# Design review: a nanobody against the isomerase mll1393

The starting design is a nanobody (VHH) that rests all three of its binding loops, the CDRs, on a helix and neighboring loops of mll1393, an uncharacterized isomerase from Mesorhizobium japonicum.

Target sequence: MQTRNYLLYDVFTTERLAGNPLAVVLDCKGLDTIAMQAIAREFNLSETVFVLPPDNPKHKNRIRIFTPDYEMPFAGHPTVGSAIALAELAGESGAGIFVLEENIGPVRCAVSRHDGAAFAEFDLAKLPEPLQLEADPQAIGAALGLAPHEIGFENHRVAFWSAGVPYVTIPVANLEAAGRIRLDNQAWSELAPRKSEWAFASPYVYCRETVNHESAFHVRMIVPGTPSYEDPATGSAAAAFAGAIMHFDAPTDGISQLWIEQGLEMGRPSRIRLELTVQGGKLASARIGGHAVKVADGKLFI

Starting design: ELQLVESGGGLVQAGGSLTVSCAASGFTFSRYAMGWSRQAPGKERELVAGISSGGSTYYADTVKGRFTISRDNAKNTLYLQMNSLKPEDTAMYYCAREYGRWGYPTNFDYWGQGTQVTVSG

Structure prediction before any mutation:
């Protein structure tokens, strides 16, 4: 076989040409890892998903997730986007629950319609944990081009959290401060904690002031590098951020649903829904969810 | 001032061995992944080897089993031991500081001036 069909979706958005783009390559039985990696490099998107038959026949599909350079065990927007894409491809427009098999394990996805658009959510496999942060908050502010008084709001402080991928969560005073950040990569690389032995953790900047009145927080996530890259919508960072919300806001017992806006400054407005289930003052479970919309489809000649 | 200074290049016979080194200054060496790349005349620059801040290593297929990358964090020095050298290994060898992204060893943000290795056959 010399062709594969693919879909392009914009994830964490109801509007085309916003959100975080995702390529979904269909019918990938017979493609080896080298071929998948080459196709992901060809797309050159944050991630590309490859759809395979499930190992367990009760599951919807198996998926593999690649950046242009390596395979991921799991990623948030690929899971949301794949869930919606596969449900729509099957003609399943109503509410449904199914399992996607990912390298991290089975992921239960709920697909529905929300505000007239396709919506998917999944339970976090790992709840956020605090990590030790050695860096001085004033130095972190300087690496973002901000003054010391612009770091923090209310009781929120710089922290380090992980729900699998660790992020430095950085409260800033307001939208004006968030809009002015410019990452000094040299300064950041000298002070940041590691996310791995090959990489420094990324800053996740947030404030209480929002552009959209329905949002609980405005956020920006910058992957350090030369050049740096601003991600439009970062599910794994929202998962880590749930730890900061629990620690600093201490929401009351019950279920809270929060919209987090991202990507506005880089020109791809996005919205991630974070659901927190709190019991006895502690996070019992959490969900990441969002909308996705089909942008294009086509054929790969491979 | 950030500096990467390579040394130890030279002329060596095929089958021989050579060690090149890179002295680093102006940054906290132990915090960074480091690497070696090479460029032969008329050819594209090629990543040869990488070493993470924690000591994990990467090698290009063309040099696996023959080359060894190492680092001495106390001396701020990166090394490349090259054994069983072939004429095809003739190139300018560059020390590079890797600003890793997502475990991606090819995102270099600074290079040295290079040291010439010439393998005569």
């Amino acid at each position: 076989m010399q062709t594969r069909n693919y879909l392009l979706y914009d994830v964490f958005t109801t509007e085309r040409l916003a959100g975080n783009p995702l390529a979904v390559v269909l019918d990938c039985k017979g493609l080896d890892t080298i071929a998948m990696q080459a196709i992901a490099r060809e797309f050159n998107l944050s991630e590309t998903v490859f759809v395979l038959p499930p190992d367990n026949p009760k599951h919807k599909n198996r998926i593999r997730i690649f950046t242009p350079d390596y395979e991921m065990p799991f990623a948030g927007h690929p899971t949301v986007g794949s869930a919606i894409a596969l449900a729509e491809l099957a003609g399943e427009s109503g509410a449904g629950i199914f399992v996607l098999e990912e390298n991290i394990g089975p992921v239960r996805c709920a697909v529905s319609r929300h505000d007239g658009a396709a919506f998917a959510e999944f339970d976090l496999a790992k709840l956020p944990e605090p990590l030790q942060l050695e860096a001085d908050p004033q130095a972190i502010g300087a690496a973002l081009g901000l003054a010391p008084h612009e770091i923090g709001f209310e009781n929120h402080r710089v922290a380090f959290w992980s729900a699998g991928v660790p992020y430095v969560t950085i409260p800033v005073a307001n939208l004006e401060a968030a809009g002015r950040i410019r990452l000094d990569n040299q300064a950041w690389s000298e002070l940041a904690p590691r996310k791995s032995e090959w990489a420094f953790a990324s800053p996740y900047v947030y404030c209480r002031e929002t552009v959209n009145h329905e949002s609980a927080f405005h956020v920006r996530m910058i992957v350090p590098g030369t050049p740096s890259y601003e991600d439009p919508a970062t599910g794994s960072a929202a998962a880590a951020f749930a730890g900061a919300i629990m620690h600093f806001d201490a929401p009351t017992d019950g279920i809270s649903q929060l919209w987090i806006e991202q990507g506005l400054e880089m020109g791809r407005p996005s919205r991630i829904r974070l659901e927190l289930t709190v019991q006895g003052g502690k996070l019992a479970s959490a969900r990441i969810g969002g909308h996705a919309v089909k942008v294009a489809d086509g054929k790969l000649f491979i | 001032e950030l500096q990467l200074v390579e040394s130890g290049g030279g002329l060596v016979q095929a089958g021989g061995s050579l060690t090149v080194s890179c002295a680093a200054s102006g940054f906290t060496f132990s915090r960074y992944a480091m690497g070696w790349s090479r460029q032969a005349p008329g050819k594209e620059r090629e990543l040869v080897a990488g070493i993470s801040s924690g000591g994990s290593t990467y090698y290009a297929d063309t040099v696996k089993g023959r080359f060894t990358i190492s680092r001495d964090n106390a001396k701020n020095t990166l090394y490349l031991q090259m054994n069983s050298l072939k004429p095809e290994d003739t190139a300018m060898y560059y020390c590079a500081r890797e600003y890793g992204r997502w475990g991606y060893p090819t995102n270099f943000d600074y290079w040295g001036q290079g040291t010439q290795v010439t393998v005569s056959g």

Residues are numbered sequentially along each chain, not by an antibody scheme. In CDR1, T28, R31 and Y32 hydrogen-bond to the target helix around S189 and E190. In CDR2, S52, S53 and S56 gather around target E197, beside W198. CDR3 spreads across target Y70, F200 and the loop from V223 to P227. All structures and binding effects here are predicted by computation, not measured.

## 1. G100Y/P105Y/T106P

The first design changes three CDR3 residues. G100 grazes target W198, A199 and F200, P105 rests against target W198, and T106 has no lasting contact.

It scores below the starting design and is dropped. The nanobody cannot be placed reliably, so no contacts explain the loss.

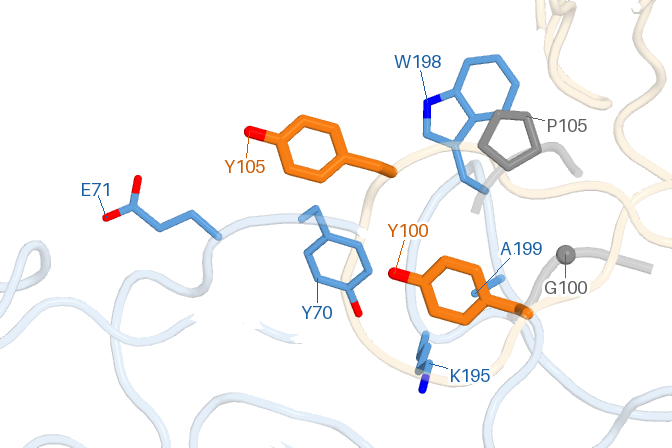
G100Y/P105Y near target Y70, K195 and W198, with old side chains in gray, new ones in orange and target residues in blue. Here and below, any dashes link polar atoms that lie close in one sampled model; the text counts only contacts that most of the models share.

## 2. G100Y/R101G/P105Y

The same two tyrosines now accompany the removal of the R101 side chain. That residue lies against target V223 and hydrogen-bonds to the target backbone at P224 and P227.

Predicted affinity falls sharply, and the starting design stays. With no trustworthy pose, the loss cannot be traced to any one mutation.

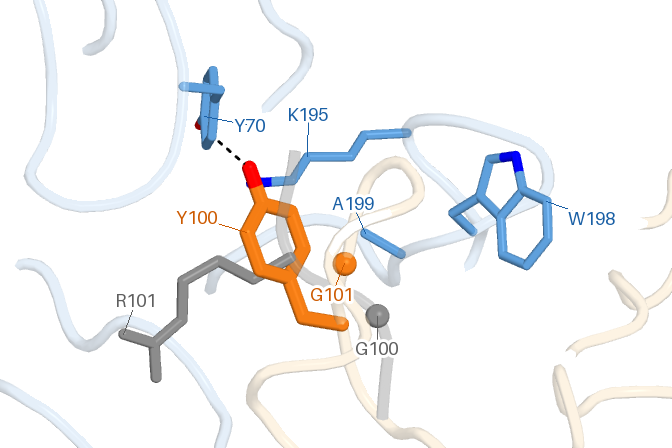
R101G and G100Y near target Y70, K195 and W198, with the old binder laid onto the new pose.

## 3. W102R/P105Y

Binder W102 lies against target Y70 and V223, and its backbone hydrogen-bonds to Y70. Binder P105 sits on target W198.

The design scores level with the start and is not kept. R102 retains the backbone bond, hydrogen-bonds to target S46 and lies along target V223 and Y229, while Y105 only brushes W198. Binder R97 loses its bond to target Q186, so gains and losses may cancel.

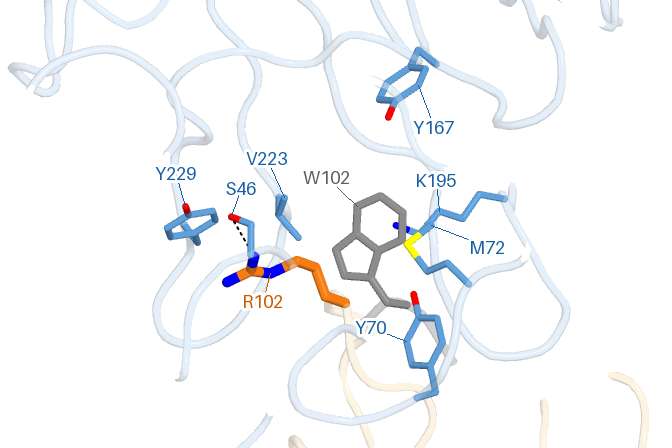
W102R among target S46, Y70, V223 and Y229.

## 4. S52N

In CDR2, S52 hydrogen-bonds to target E197 and nestles against both E197 and W198. Asparagine is also polar, but larger.

This single mutation is predicted to impair binding severely and is discarded. No dependable pose emerges, though the serine's close fit suggests there is too little room for an amide.

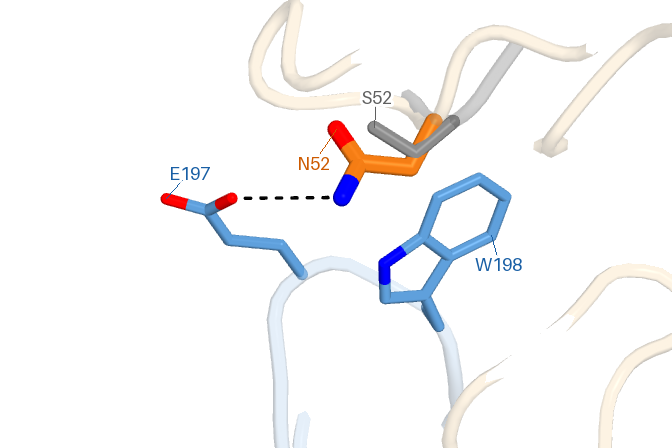
S52N beside target E197 and W198.

## 5. Y99D/R101G/T106P

Binder Y99 covers target S189, F200, P224 and G225. R101 holds the target backbone at P224 and P227, and T106 has no regular partner.

The combination is computed to be favorable and becomes the best design so far. The D99 backbone bonds to target N185, G101 makes only light contact, and P106 settles on target W198. Binder E98 gains a salt bridge to target R194, although S53 loses its bonds to target E197. Removing two large side chains and adding a rigid proline may let CDR3 reseat, but the separate contributions are unknown.

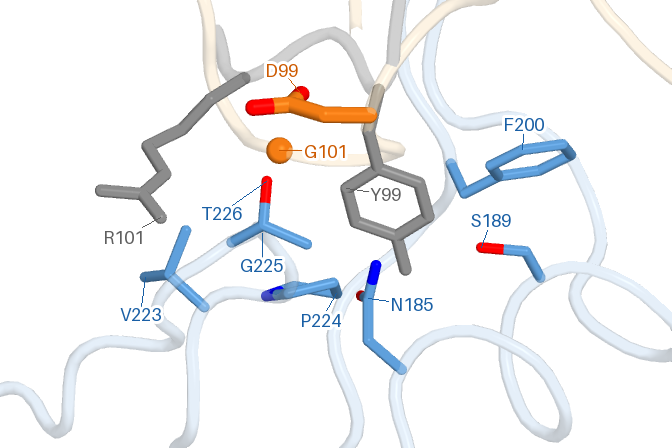
Y99D and R101G near target N185, F200 and P224.

## 6. G100Y/P105Y

In the best design so far, G100 skims target S189, F200 and P224, and P105 has no persistent contact.

The two tyrosines are predicted to destabilize the complex greatly and are not kept. Y100 meets target N185, Q186 and S189, and Y105 reaches target D69 and Y70. However, CDR1 loses contacts with target Q186 and E190, so the new packing may come at the expense of its hold on the helix.

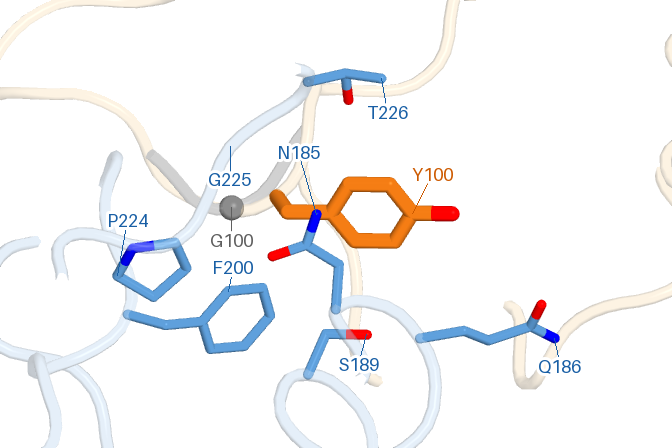
G100Y beside target N185, Q186 and S189.

## 7. P105Y

This design replaces only the unengaged P105, leaving G100 in place.

Predicted affinity is essentially unchanged, and the mutation is set aside. Y105 leans on target Y70, and the G100 backbone bonds to that of target F200. Since Y105 alone is tolerated, the loss in design 6 points to Y100, by itself or in combination with Y105.

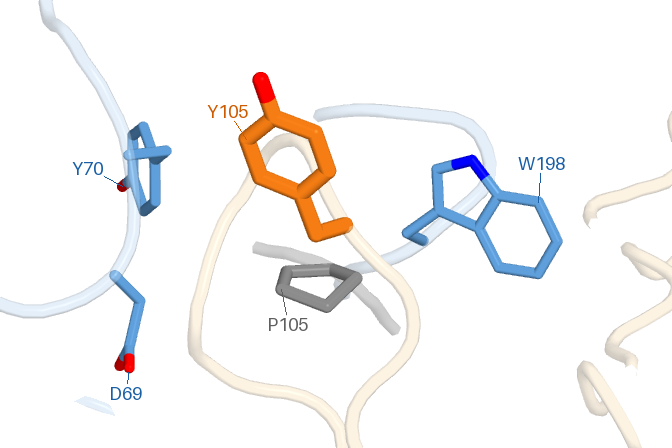
P105Y near target D69, Y70 and W198.

## 8. Y32R/G100I

Binder Y32 hydrogen-bonds to target Q186 and E190 and presses against S189, E190 and F200. G100 has only faint contact nearby.

The pair scores about even with design 5, which remains the best design so far. R32 bonds to target S189, while I100 fits among target N185, W188, S189, F200 and P224. Binder S56 and D99 lose hydrogen bonds, which may offset the added hydrophobic contact.

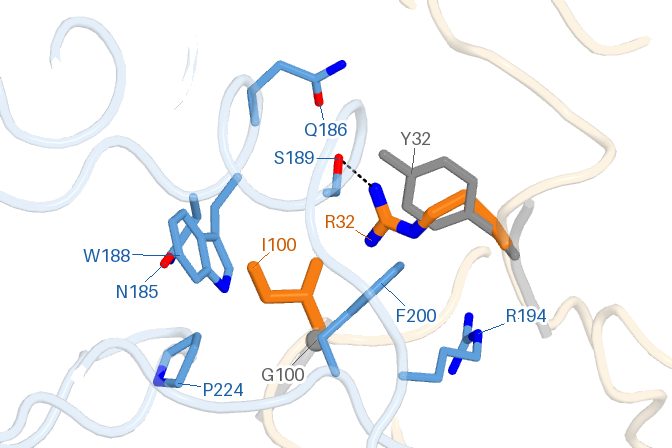
Y32R/G100I among target N185, W188, S189 and F200.

## 9. Y104D

Binder Y104, which only grazes target Y70, becomes a short, acidic aspartate.

The mutation is computed to be neutral and is not carried forward. D104 touches and hydrogen-bonds to target W198. The new bond may merely repay the cost of stripping water from a charged group.

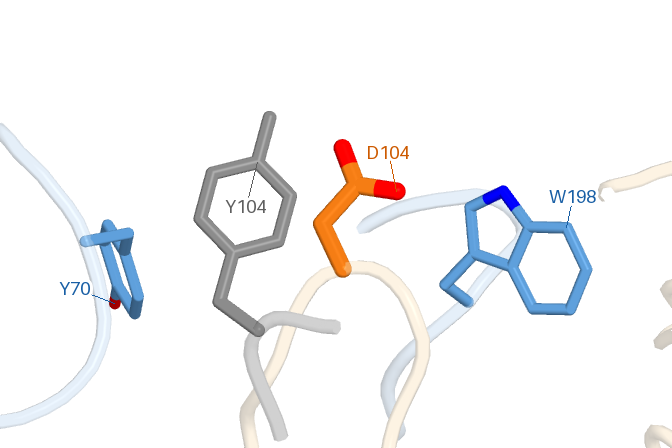
Y104D near target Y70 and W198.

## 10. W102R/P105Y

The pair from design 3 returns on the altered CDR3. Here W102 rests on target K195 and V223, and P105 is unengaged.

Predicted affinity rises, making this the best design so far. Both new residues touch the target only lightly, but the binder backbone gains hydrogen bonds, from G100 to the backbone of target F200 and from G103 to target S196. P105Y alone is neutral on this background, which implicates R102, alone or with Y105. The benefit probably involves loop shape, which would explain its absence in design 3.

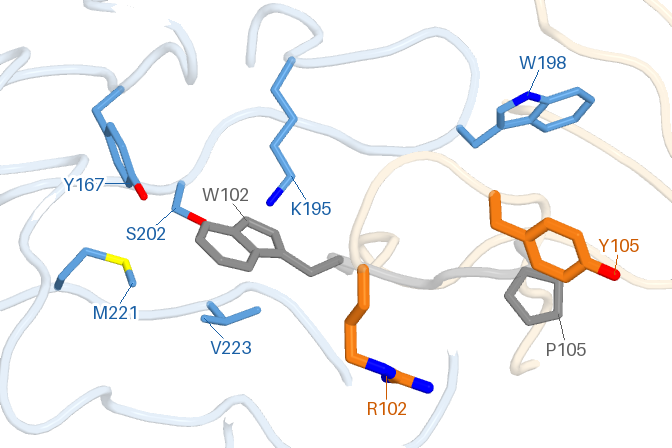
W102R/P105Y near target K195, W198 and V223.

## 11. R31W/G50M/D99Y/Y104L

These mutations span all three CDRs. R31 hydrogen-bonds to the target backbone at S189, E190 and A192, and G50 just reaches target W198. D99 bonds to target N185 and T226, and Y104 rests on target S196.

The design scores far below design 10 and is dropped. No reliable pose is available to explain it. Trading hydrogen-bonding residues for bulky, more hydrophobic ones is a plausible cause, but none can be singled out.

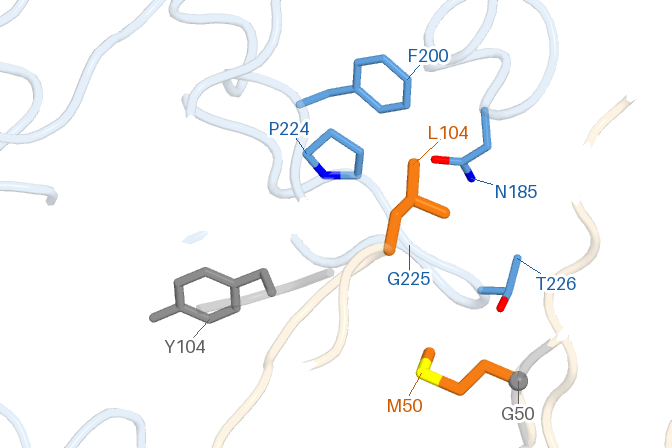
Y104L and G50M, with target N185, F200 and T226 drawn and the old binder laid onto the new pose.

## 12. G100Y/G103Y/Y104D/N107Y

Binder G100 and G103 make backbone hydrogen bonds to target F200 and S196, respectively. Y104 also touches S196, while N107 has no stable contact.

Together the mutations are predicted to stabilize the complex, and all four carry forward. Y100 spans target N185, Q186 and T226, and D104 hydrogen-bonds to target S196. Y103 makes little contact and Y107 none that lasts. Binder G101 takes over the backbone bond to target F200.

Every earlier design with Y100 scores below its parent. The changed neighbors may now let the loop hold the ring while staying anchored, though Y100 itself need not be the source of the gain.

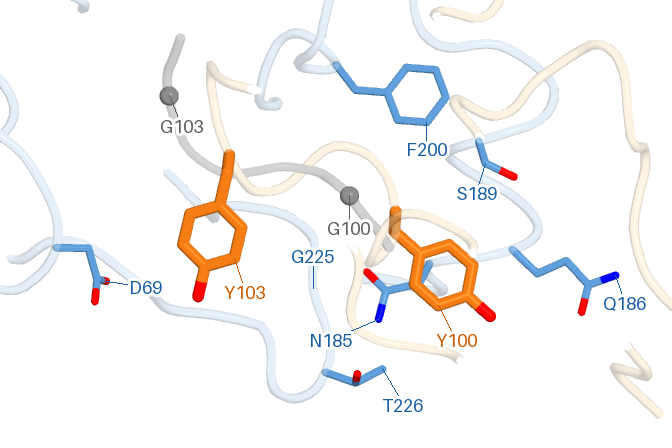
G100Y and G103Y near target D69, N185, Q186 and T226.

## 13. E98D/Y107K

Binder E98 forms a salt bridge with target R194, whereas Y107 has no consistent partner.

The design scores slightly above design 12 and replaces it as the best design so far. The shorter D98 gives up its salt bridge, and K107 forms one with target D69. Exchanging one charge pair for another may be why the gain is small.

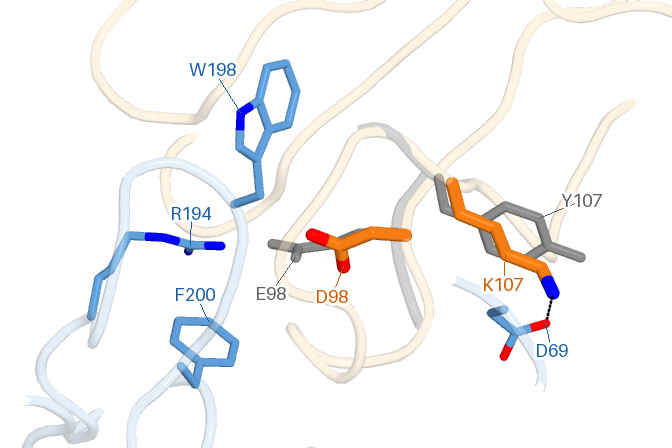
E98D/Y107K with target D69, R194 and W198.

## 14. Y32H/Y105F

Binder Y32 touches and hydrogen-bonds to target S189, and Y105 lies against target D69 and Y70.

Predicted binding hardly moves, and neither mutation is kept. H32 retains only a light touch on S189, while F105 packs as the tyrosine does. This suggests that the ring at binder position 105 matters more than its hydroxyl.

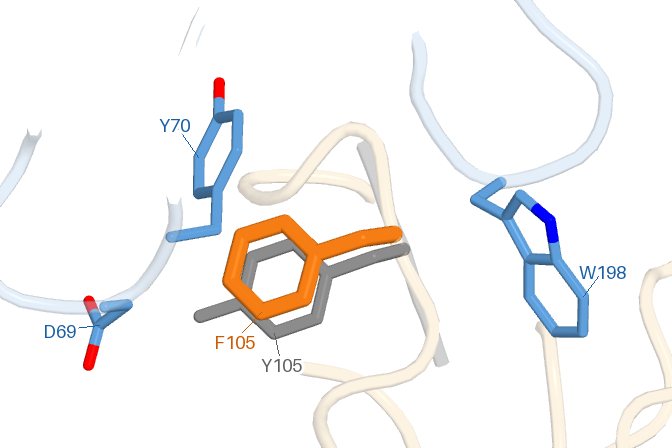
Y105F beside target D69 and Y70.

## 15. D99N/K107R

Binder D99 sits against target G225 and T226, bonding to both the backbone and side chain of T226. K107 pairs with target D69.

These conservative mutations are predicted to improve binding slightly, and both are kept. N99 preserves the bond to the T226 backbone, and R107 preserves the salt bridge. Binder Y100 now also touches target G225, and R102 bonds to the backbone of target P224, so the gain may reflect a closer fit along that loop.

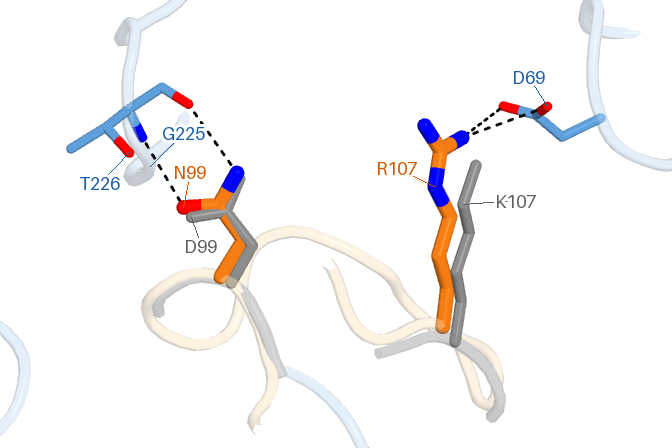
D99N/K107R with target D69, G225 and T226.

## 16. N99S/R107K

Binder N99 touches target G225 and bonds to the T226 backbone. R107, paired with target D69, reverts to lysine.

The change is computed to be unfavorable, leaving design 15 in place. The backbone bond and salt bridge survive, but S99 no longer rests on G225, Y100 loses target G225 and T226, and R102 loses its bond to target P224. Serine may be too small to support this stretch, although the lysine could share the cost.

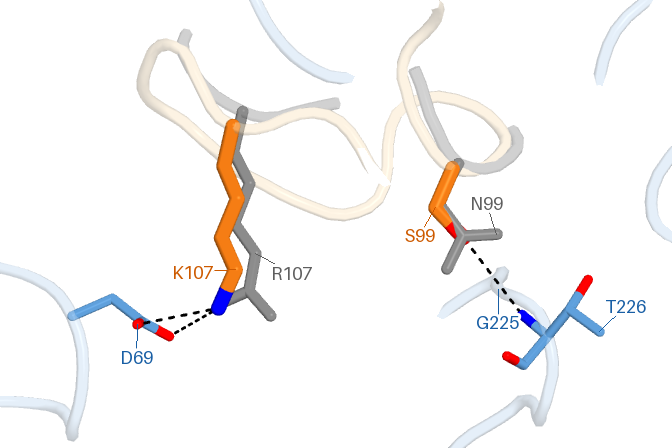
N99S/R107K with target D69, G225 and T226.

## 17. R31V

In CDR1, R31 hydrogen-bonds to the target backbone at S189 and A192 and lies against target F200.

Predicted affinity falls, so the arginine stays. V31 touches target S189 and its backbone bonds to target R194, but its side chain cannot donate hydrogen bonds. The likely loss is arginine's reach to the backbone carbonyls at the end of the helix.

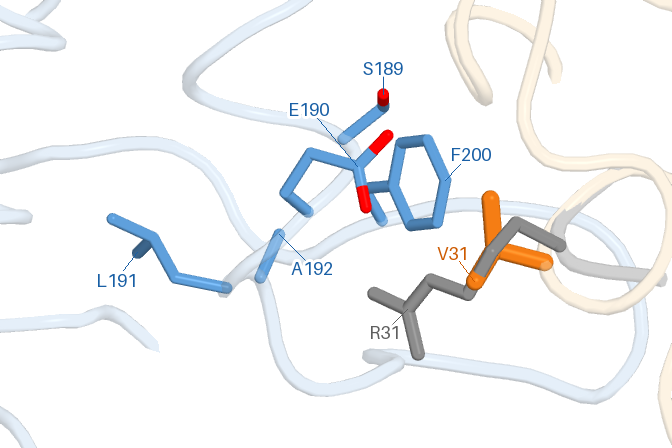
R31V near target S189, A192 and F200.

## What the predictions favor

The best design overall is design 15, which scores far above the start. It carries E98D/Y99N/G100Y/R101G/W102R/G103Y/Y104D/P105Y/T106P/N107R, all in CDR3, and its interface is modelled with confidence.

Final design: ELQLVESGGGLVQAGGSLTVSCAASGFTFSRYAMGWSRQAPGKERELVAGISSGGSTYYADTVKGRFTISRDNAKNTLYLQMNSLKPEDTAMYYCARDNYGRYDYPRFDYWGQGTQVTVSG

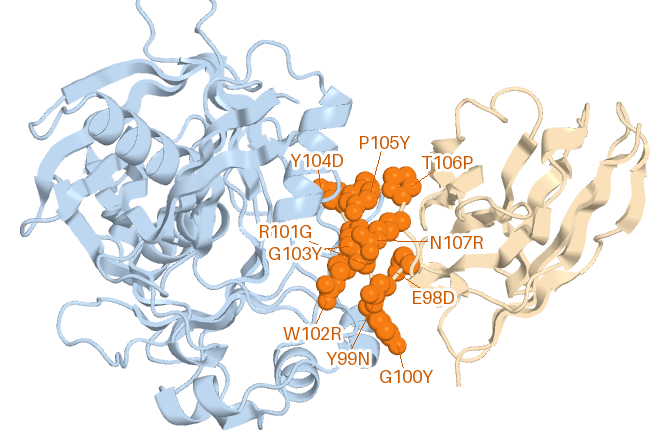
The final complex, with the target in pale blue, the binder in pale orange and side chains that differ from the start as orange spheres.

The predictions favor keeping CDR1 and CDR2 intact. Single mutations give the clearest evidence: binder position 31 suits a long hydrogen-bond donor facing the end of the target helix, and position 52 suits a small serine beside target E197 and W198. Binder A33, Y58 and P106 also surround that tryptophan. Position 32 appears more tolerant, though it is changed only in pairs.

In CDR3, the evidence comes mostly from combinations. The favored loop has a polar asparagine at 99 against target G225 and T226, a glycine at 101 bonded to the backbone of target F200, and an arginine at 102 reaching the target backbone at P224 and P227. It adds a hydrogen-bond acceptor at 104 for target S196, an aromatic ring at 105 against target D69 and Y70, and a positive charge at 107 for D69.

The predictions argue against asparagine at 52, hydrophobic replacements for R31, and serine at 99 paired with lysine at 107. Tyrosine at 100 is favored only together with its remodelled neighbors, so this CDR3 is best carried forward as a unit.